# Fitting a nanobody to an OmpW family protein

A valine on a helix of the target, an OmpW family protein from Pseudomonadota, lies at the heart of the site studied here. The starting nanobody meets it with both CDR1 and CDR2 and spreads onto the target's neighbouring loops. All structures and outcomes below come from computation, so even the most reasonable effect on binding is a prediction and has not been measured.

Target sequence: MAQDRVGIKQGDVLLRVRTIAVVPTGRNGPILPALPTESVDVGHSVVPEIDLTYMATNHIGFELIAATSRHEIATVGPGTKNVGNIITTWVLPPTLTAQYHFNPKAKVRPYVGAGVNLTVFWNAFSTRALEAVAGRTPVQLPTSVGWALQAGTDIDISKKFFVNIDVKYLDVGTRARLFSAGLGLQRVQVDVNPVVVGVGLGVRL

Starting nanobody: DVQLQASGGGSVQAGGSLRLSCVASQNISKYKLVGWYRQVPGSQRERVALILVEYINYAGSVEGRFTISRDNAKNSIYLQMNNLKPEDSAVYYCRAVRYGSYWGQGTQVTVSS

Structure prediction before any mutation:
Amino acid sequence: MAQDRVGIKQGDVLLRVRTIAVVPTGRNGPILPALPTESVDVGHSVVPEIDLTYMATNHIGFELIAATSRHEIATVGPGTKNVGNIITTWVLPPTLTAQYHFNPKAKVRPYVGAGVNLTVFWNAFSTRALEAVAGRTPVQLPTSVGWALQAGTDIDISKKFFVNIDVKYLDVGTRARLFSAGLGLQRVQVDVNPVVVGVGLGVRL
Amino acid sequence: DVQLQASGGGSVQAGGSLRLSCVASQNISKYKLVGWYRQVPGSQRERVALILVEYINYAGSVEGRFTISRDNAKNSIYLQMNNLKPEDSAVYYCRAVRYGSYWGQGTQVTVSS
């Protein structure tokens, strides 16, 4: 019969699965050169996330985070309000954080962290709505490198299992290139900068 | 596919006006990107004005002098050209875009000083 599970220690490996909401917060630039009064907006996404944390000391851990999310990007502005979504892309931001866990021997274990992300935009395509308006438009979304901030807490529910609440902010931005048959090359700065809010279940391995 | 017939070109003295018309062979309303371009021999074709959905854009050299419009009921695209200058002399082409790009055959505009 298991006693109340207490905490984490040096050498522990924590596996978590989260459901996350990826909520872009960035301010995006104008669509240049042809549409300087128009911009874009990046939609949110809800996806699973998996992570693995190694406790290097009783307090300090390193977490590797993997998720990918599909985002739709819409035009905004008075001239393009009826076009809707113009780009669909998958966003893959592998993230590595260093974390300080405040109460490692307690049932409730808050932590803060900071780190880096490398964000790849993959399977990026112009939508049929854009192509109906501006012609065939291949898109290019260059890889982003940025920082990350994290705060969260683990709460033990048994000897092996715990629940998790986690919030991250990721510095993610890219200069999108739109190779429009109708408009020629268009560039727009897309500053995704998401807040990522998650809840999940973890296991100590 | 759409066929475009441009007309309204001609000769005019500097300061004068012309109105170019472009009539489409089928319903132009489904073509959300339409425009006028011009070309001087030996140069690349350049944008003069376009309409993308409700967004209108002009080249800097013609802004304030030219007005692009469309009339979906008449399947037509227009370019009203006022205060014409000798440097506006060119062959003017209309364009419509929907997945692909379709051009008119052009109409000559000549502005004498």
């Amino acid at each position: 019969m298991a006693q109340d599970r207490v905490g984490i220690k040096q050498g522990d490996v924590l596996l978590r699965v989260r459901t996350i909401a990826v909520v872009p917060t960035g301010r995006n630039g104008p669509i240049l050169p042809a549409l300087p009064t128009e911009s874009v907006d990046v939609g949110h996404s809800v996806v699973p996330e998996i992570d693995l944390t190694y406790m290097a000391t009783n307090h300090i851990g390193f977490e590797l985070i993997a998720a990918t999310s599909r985002h739709e990007i819409a035009t905004v502005g008075p001239g393009t309000k009826n076009v809707g979504n113009i780009i669909t892309t998958w966003v893959l931001p592998p993230t590595l954080t260093a974390q300080y866990h405040f109460n490692p021997k307690a049932k409730v274990r808050p932590y803060v962290g900071a780190g880096v992300n490398l964000t790849v935009f993959w399977n990026a395509f112009s939508t049929r709505a854009l192509e109906a308006v501006a012609g065939r438009t291949p898109v290019q979304l260059p890889t982003s490198v940025g920082w990350a901030l994290q705060a969260g807490t683990d709460i033990d529910i048994s000897k092996k299992f715990f629940v998790n609440i986690d919030v991250k902010y990721l510095d993610v931005g890219t200069r999108a290139r739109l190779f429009s048959a109708g408009l020629g090359l268009q560039r727009v700065q897309v500053d995704v900068n998401p807040v990522v809010v998650g809840v999940g279940l973890g296991v100590r391995l | 596919d759409v066929q475009l017939q441009a007309s309204g070109g001609g000769s005019v003295q500097a300061g004068g006006s012309l109105r170019l018309s472009c009539v489409a062979s089928q319903n132009i309303s489904k073509y959300k990107l339409v425009g006028w371009y011009r070309q001087v021999p030996g140069s690349q074709r350049e944008r003069v004005a376009l309409i993308l959905v409700e967004y209108i854009n002009y080249a800097g050299s013609v802004e304030g002098r030219f007005t692009i419009s469309r009339d979906n009921a008449k399947n037509s695209i227009y370019l009203q050209m006022n205060n014409l200058k000798p440097e506006d002399s060119a062959v003017y082409y209309c364009r419509a875009v929907r997945y692909g790009s379709y051009w008119g055959q052009g109409t000559q505009v000549t502005v004498s000083s």

Residues are numbered sequentially along each chain, without an antibody numbering scheme. The valine is the target's Val133, in the helical stretch that includes Arg128 and Glu131 to Ala134. Around it lie target loops carrying Ala34 to Glu38, Pro78 to Val83, and Ala181 to Leu183. Every substitution is made in the nanobody, and each mutant is built from and compared with the baseline, the best design so far.

## 1. Y99Q

Y99Q is predicted to be harmful. In the starting design, Tyr99 of CDR3 lies against the target's Arg128, Glu131 and Ala132 and hydrogen-bonds to Arg128. Its backbone also pairs with the backbones of Glu131 and Arg136. With glutamine, the model finds no reliable placement for the nanobody.

Glutamine can form hydrogen bonds, but it lacks a broad, rigid face to rest against a helix. The ring may be what steadies this part of CDR3. Tyr99 stays.

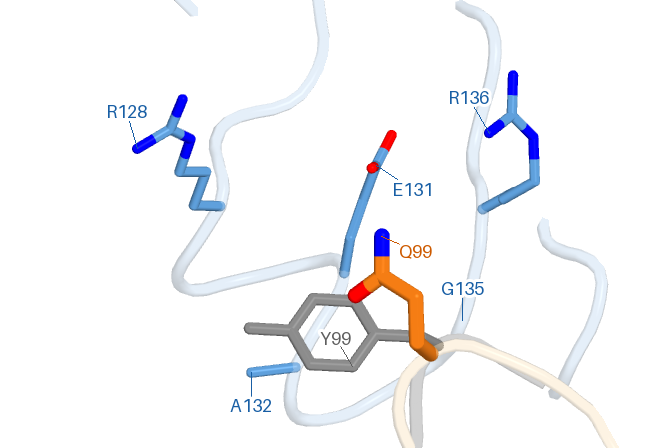
Y99Q beside the target's Arg128, Glu131, Ala132 and Arg136, with the old side chain in gray, the new one in orange and target residues in blue. Each close-up shows one of several predicted models, with close polar atoms joined by dashes; the text follows the consensus of the predictions, so the two can differ.

## 2. E54D

Shortening an acid in CDR2 by E54D is predicted to be harmless, with no clear gain. Glu54 forms a backbone-to-backbone hydrogen bond with the target's Gly79, and Asp54 keeps it. Elsewhere, the nanobody's Leu33 gains contact with Ala134 and its Asn57 bonds to the backbone of Ala34, while its Arg98 loses contact with Ala132.

A bond made by the main chain need not depend on side-chain length, which probably explains the tolerance. The baseline is unchanged.

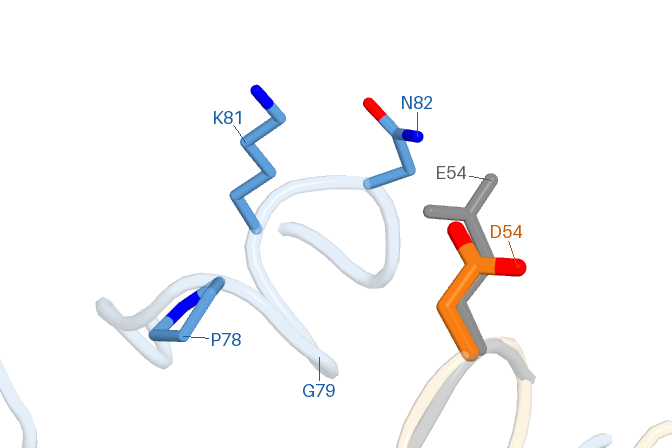
E54D near the target's Pro78, Gly79, Lys81 and Asn82.

## 3. V97H

The prediction for V97H is a harmful one. Val97 of CDR3 sits against the target's Ala134 and Gly182, where the helix and a loop come together. The histidine mutant has no dependable bound arrangement.

Alanine and glycine leave the target's main chain close to the surface. A compact, nonpolar valine suits that spot, whereas a larger, polar ring may not fit. Valine is retained.

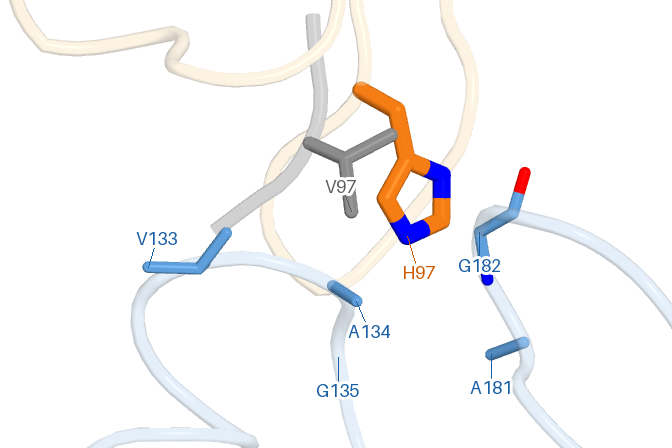
V97H among the target's Val133, Ala134, Ala181 and Gly182.

## 4. S101L

S101L is predicted to be helpful. Ser101 of CDR3 makes no consistent contact with the target, but leucine reaches the target's Ala181. The nanobody's Leu33 also gains Ala134, and its Tyr55 gains Pro36. In exchange, its Arg95 gives up a hydrogen bond to the backbone of Ala181, and its Arg98 eases away from Ala132.

The likely benefit is that a longer, nonpolar side chain covers an alanine methyl group that serine could not reach. S101L enters the baseline.

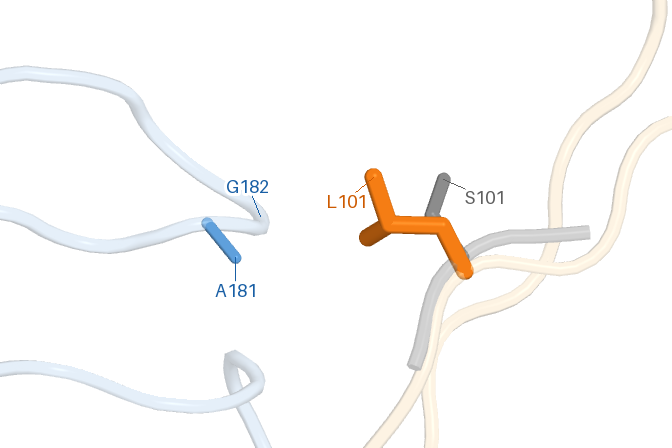
S101L next to the target's Ala181 and Gly182.

## 5. L50V + L52A

Together, L50V + L52A are predicted to be very harmful. Both positions belong to CDR2. Leu50 only grazes the target's Leu183, while Leu52 rests against its Leu35 and Val133. With both shortened, the model cannot settle on a complex.

These target residues offer hydrophobic surface, and withdrawing carbon atoms from it plausibly leaves a gap. The pair does not reveal which substitution costs more, and neither is kept.

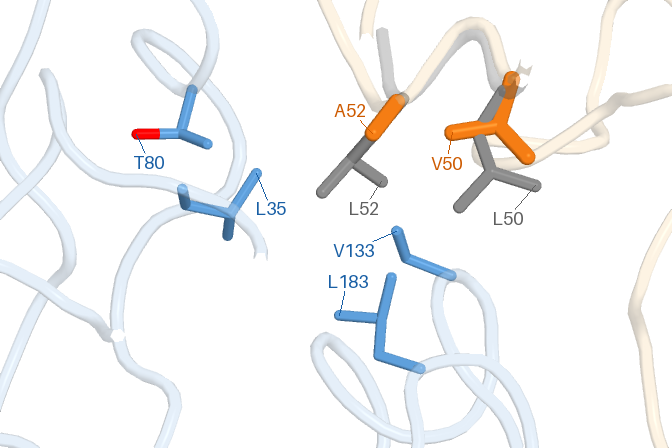
L50V + L52A laid onto the baseline's pose, with the target's Leu35, Thr80, Val133 and Leu183.

## 6. Y55N + R98D

A strongly harmful effect is predicted for Y55N + R98D. Tyr55 of CDR2 hydrogen-bonds to the backbone of the target's Ala34 and lies across Leu35, Pro36, Glu38 and Gly79. Arg98 of CDR3 just brushes the target's Glu131 and Ala132. No convincing binding mode emerges for the mutant.

Asparagine is too small to cover what the tyrosine ring covers, and aspartate would bring negative charge near Glu131. Either or both could be responsible. The baseline stands.

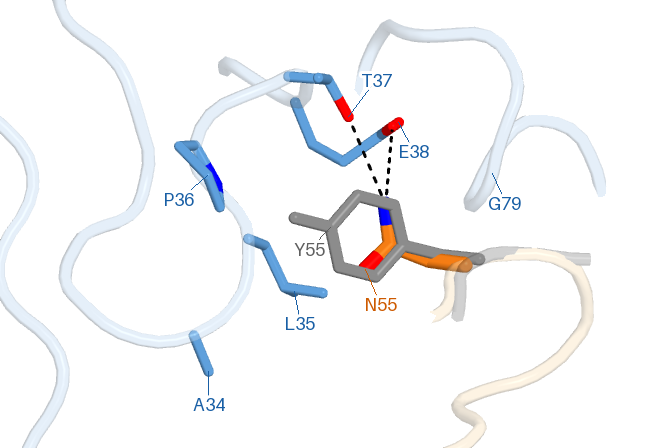
The Y55N substitution beside the target's Ala34, Leu35, Pro36, Glu38 and Gly79.

## 7. L33W + L52N

L33W + L52N is predicted to be severely harmful. Leu33 of CDR1 fits against the target's Ala134, Gly182 and Leu183, and Leu52 against its Leu35 and Val133. After the double change, the nanobody's position is uncertain.

Tryptophan may crowd a space that leucine already fills, while asparagine puts a polar amide against hydrocarbon that offers it no hydrogen-bond partner. Their effects cannot be separated here, and both leucines remain.

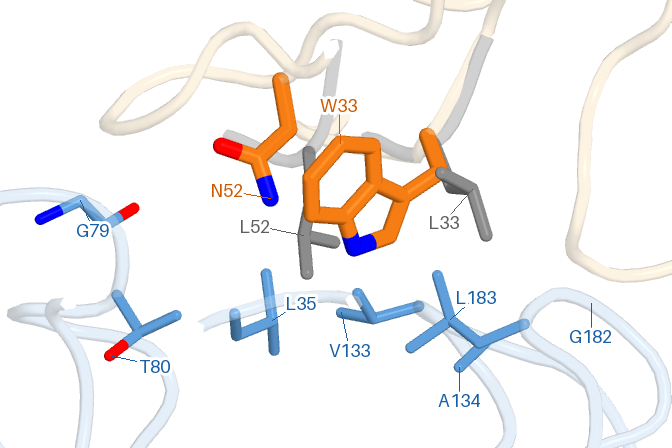
L33W + L52N superimposed on the baseline's pose, with the target's Leu35, Val133, Ala134, Gly182 and Leu183.

## 8. E54D + V97F

Combining E54D + V97F is predicted to be highly harmful. In the baseline, Glu54 has its backbone bond to the target's Gly79 and Val97 touches the target's Ala134. The mutant yields no trustworthy pose.

E54D alone made little difference on the starting design, so suspicion falls mainly on V97F. Histidine and phenylalanine differ in polarity but are both bulky rings, which suggests that space is the limit at position 97. Neither substitution is carried forward.

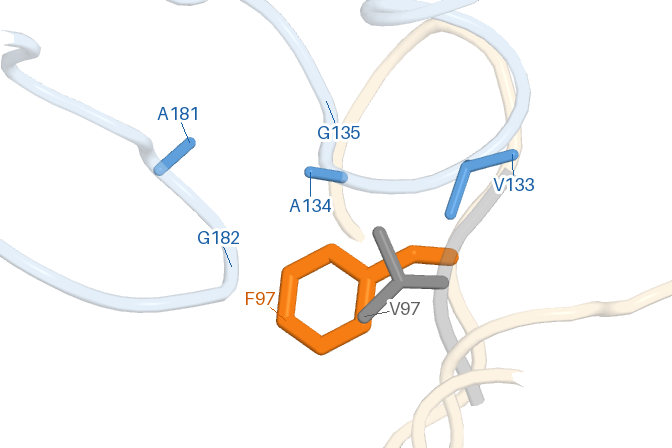
The V97F substitution among the target's Val133, Ala134, Ala181 and Gly182.

## 9. Y55G

On its own, Y55G is predicted to be very harmful. Glycine removes the side chain that spans the target's Leu35, Pro36, Glu38 and Gly79, at a position that also bonds to the backbone of Ala34. The model no longer docks the nanobody with any certainty.

This single substitution shows that position 55 matters independently of position 98. Lost ring contact is the simplest explanation, although glycine may also loosen CDR2. Tyr55 is kept.

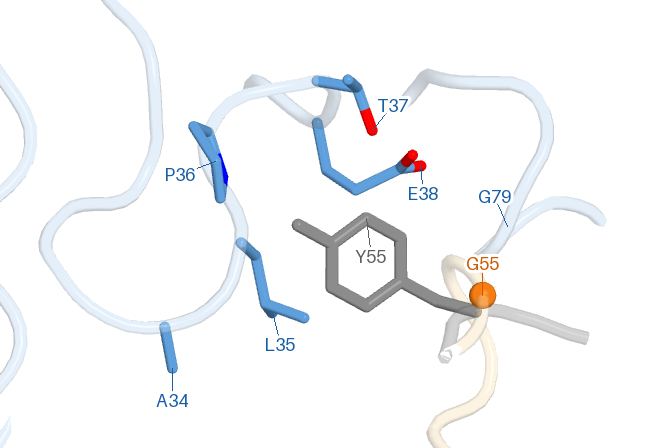
Y55G placed on the baseline's pose, with the target's Ala34, Leu35, Pro36, Glu38 and Gly79.

## 10. Y99P

With Y99P, the predicted effect is sharply harmful. Tyr99 in this baseline leans on the target's Glu131 and Ala132, and its backbone bonds to Glu131 and Arg136. The proline mutant has no well-defined bound state.

Like glutamine, proline lacks the aromatic face. It also has no backbone NH to donate and restricts the shape of the loop, so it may disrupt the main-chain pairing as well. The baseline does not change.

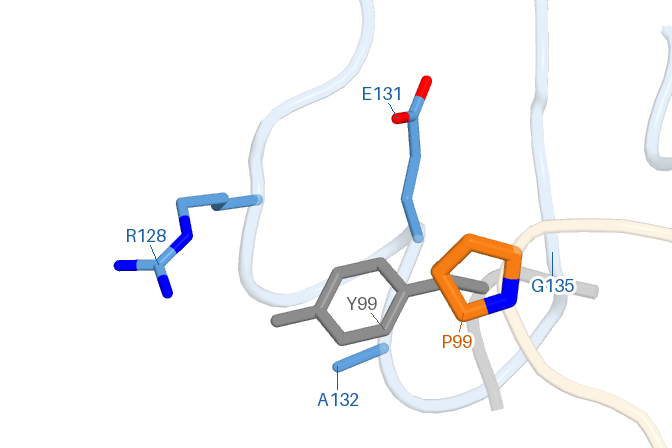
Y99P beside the target's Arg128, Glu131, Ala132 and Gly135.

## 11. L50M

L50M is predicted to be helpful. Where Leu50 of CDR2 only skims the target's Leu183, Met50 makes full contact with it.

Methionine is about as large as leucine, but it is unbranched and reaches farther. It appears to close a small gap while keeping the contact nonpolar. The baseline now carries L50M and S101L.

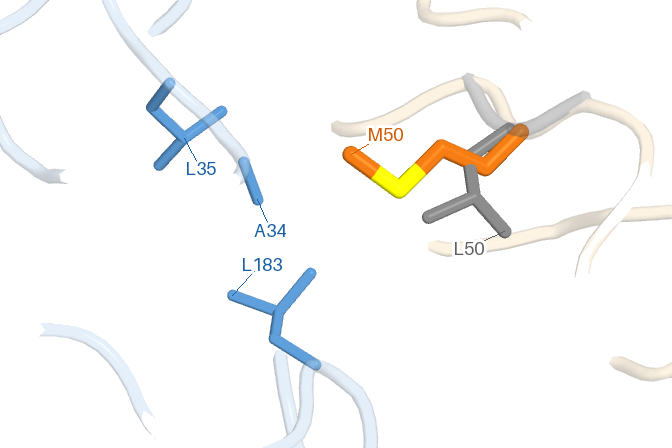
L50M with the target's Ala34, Leu35 and Leu183.

## 12. Y99R

Placing arginine in CDR3 through Y99R is predicted to be harmful. Tyr99 has close contact with the target's Glu131 and Ala132 and a backbone bond to Glu131. Arg99 loses these and only lightly touches Arg128, Glu131, Ala132, Gly135 and Arg136. The nanobody's Met50 and Asn57 gain contacts with Ala34, and its Val97 with Gly182, but its Leu52 loses Leu183.

Arginine might seem a natural partner for Glu131, yet no salt bridge appears, and the target has arginines of its own nearby. As with glutamine and proline, the missing ring is a likely cause. Tyr99 remains.

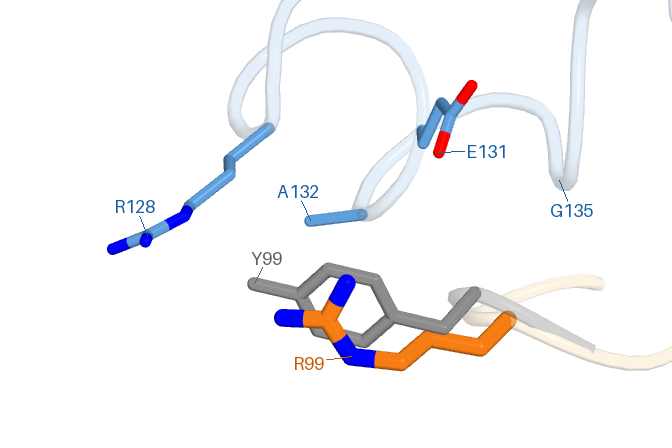
Y99R near the target's Arg128, Glu131, Ala132 and Gly135.

## 13. K32R + L52V

The pair K32R + L52V is predicted to be very helpful. Lys32 of CDR1 touches the target's Val133. Arg32 keeps that contact and adds hydrogen bonds to the backbones of Lys81 and Asn82. In CDR2, Leu52 meets the target's Leu35, Val133 and Leu183, while Val52 keeps Leu35 and Leu183. The nanobody's Val53 now lies against Val83 and Val133, and its Glu54 draws closer to Gly79, although its Tyr55 loses the bond to Ala34.

Arginine's guanidinium group is well suited to bridging backbone carbonyls. Valine, unlike the alanine and asparagine tried earlier, retains a branched hydrophobic side chain, and its smaller size may let CDR2 settle closer. Neither substitution is tested alone, so the credit is shared, and both join the baseline.

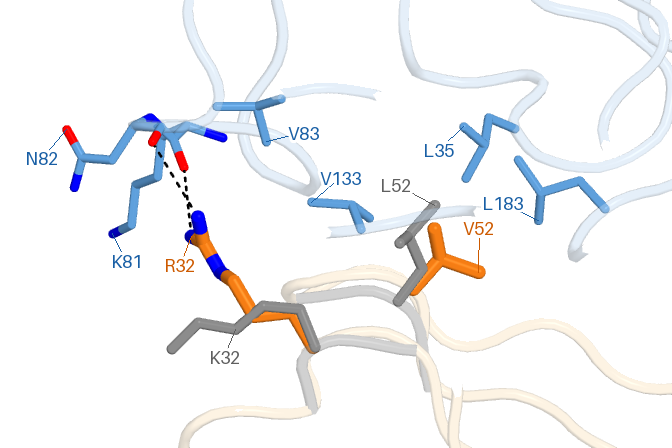
K32R + L52V with the target's Leu35, Lys81, Asn82, Val83, Val133 and Leu183.

## 14. R98I

R98I is predicted to be strongly harmful. Arg98 of CDR3 has only glancing contact with the target's Glu131 and Ala132. Ile98 sits more firmly on Ala132, while the nanobody's Leu33 loses Ala134.

These small changes do not explain so large a drop. Arginine may offer a favorable charge near Glu131 or support the shape of CDR3, and either idea would also fit the earlier mutant containing R98D. Arg98 stays.

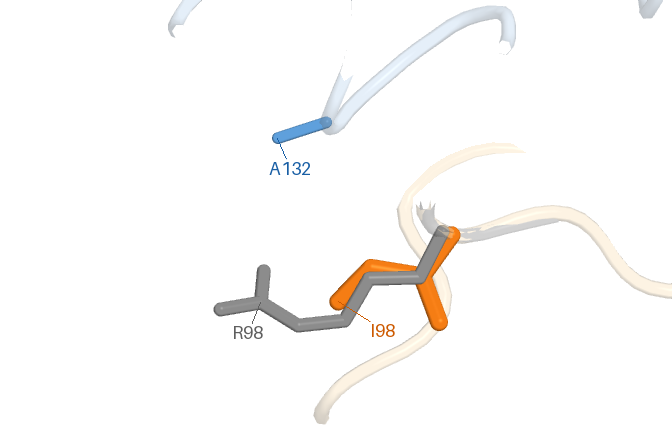
R98I beside the target's Ala132.

## 15. R95W

For R95W, the predicted outcome is harmful. Arg95 of CDR3 rests on the target's Gly182 and hydrogen-bonds to its backbone. Trp95 preserves the contact but loses the bond.

A glycine offers mostly main chain, so a flexible hydrogen-bond donor probably serves better here than extra aromatic surface. Arginine is retained.

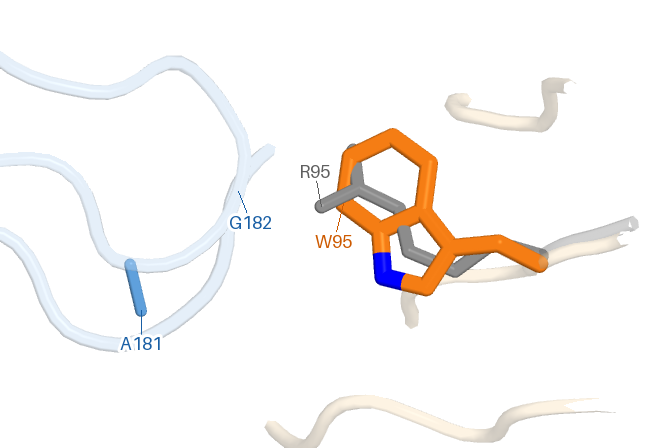
R95W next to the target's Ala181 and Gly182.

## What the target favors

The best design is K32R + L50M + L52V + S101L. It is predicted to bind far better than the starting nanobody, and its interface is modelled with confidence.

Final nanobody: DVQLQASGGGSVQAGGSLRLSCVASQNISKYRLVGWYRQVPGSQRERVAMIVVEYINYAGSVEGRFTISRDNAKNSIYLQMNNLKPEDSAVYYCRAVRYGLYWGQGTQVTVSS

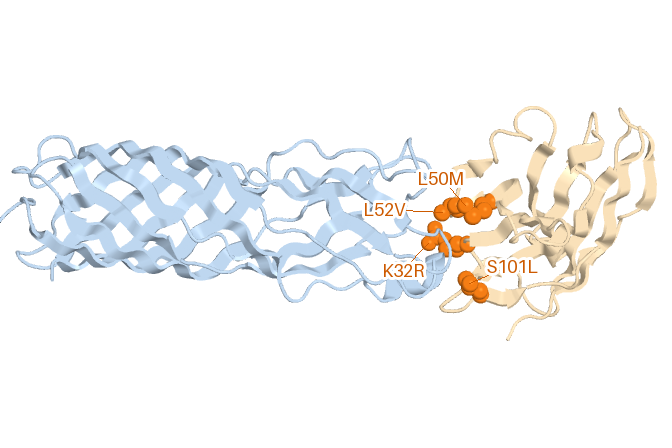
The whole final complex, with the target in pale blue, the nanobody in pale orange and the side chains that differ from the start as orange spheres.

The predictions favor a core of moderately sized, nonpolar side chains. The nanobody's Leu33, Met50, Val52 and Val53 together cover the target's Leu35, Val83, Val133, Ala134 and Leu183. Position 97 prefers a compact valine against Ala134, and position 101 a leucine that reaches Ala181.

Around this core, the models favor tyrosine at 55 over the target's Leu35 to Thr37, and at 99 against its Glu131 and Ala132. The final hydrogen bonds all go to the target's backbone: Arg32 to Lys81 and Asn82, Arg95 to Gly182, Asn57 to Ala34, and the main chains of Glu54 and Tyr99 to Gly79 and Glu131. Position 54 accepts either acid in the starting design, and arginine is preferred at 98 despite its slight contact.

The predictions argue against replacing either tyrosine, putting a ring at 97, or exchanging Arg95 or Arg98 for a hydrophobic residue. On the evidence of paired substitutions only, they also discourage tryptophan at 33, valine at 50, and a tiny or polar residue at 52.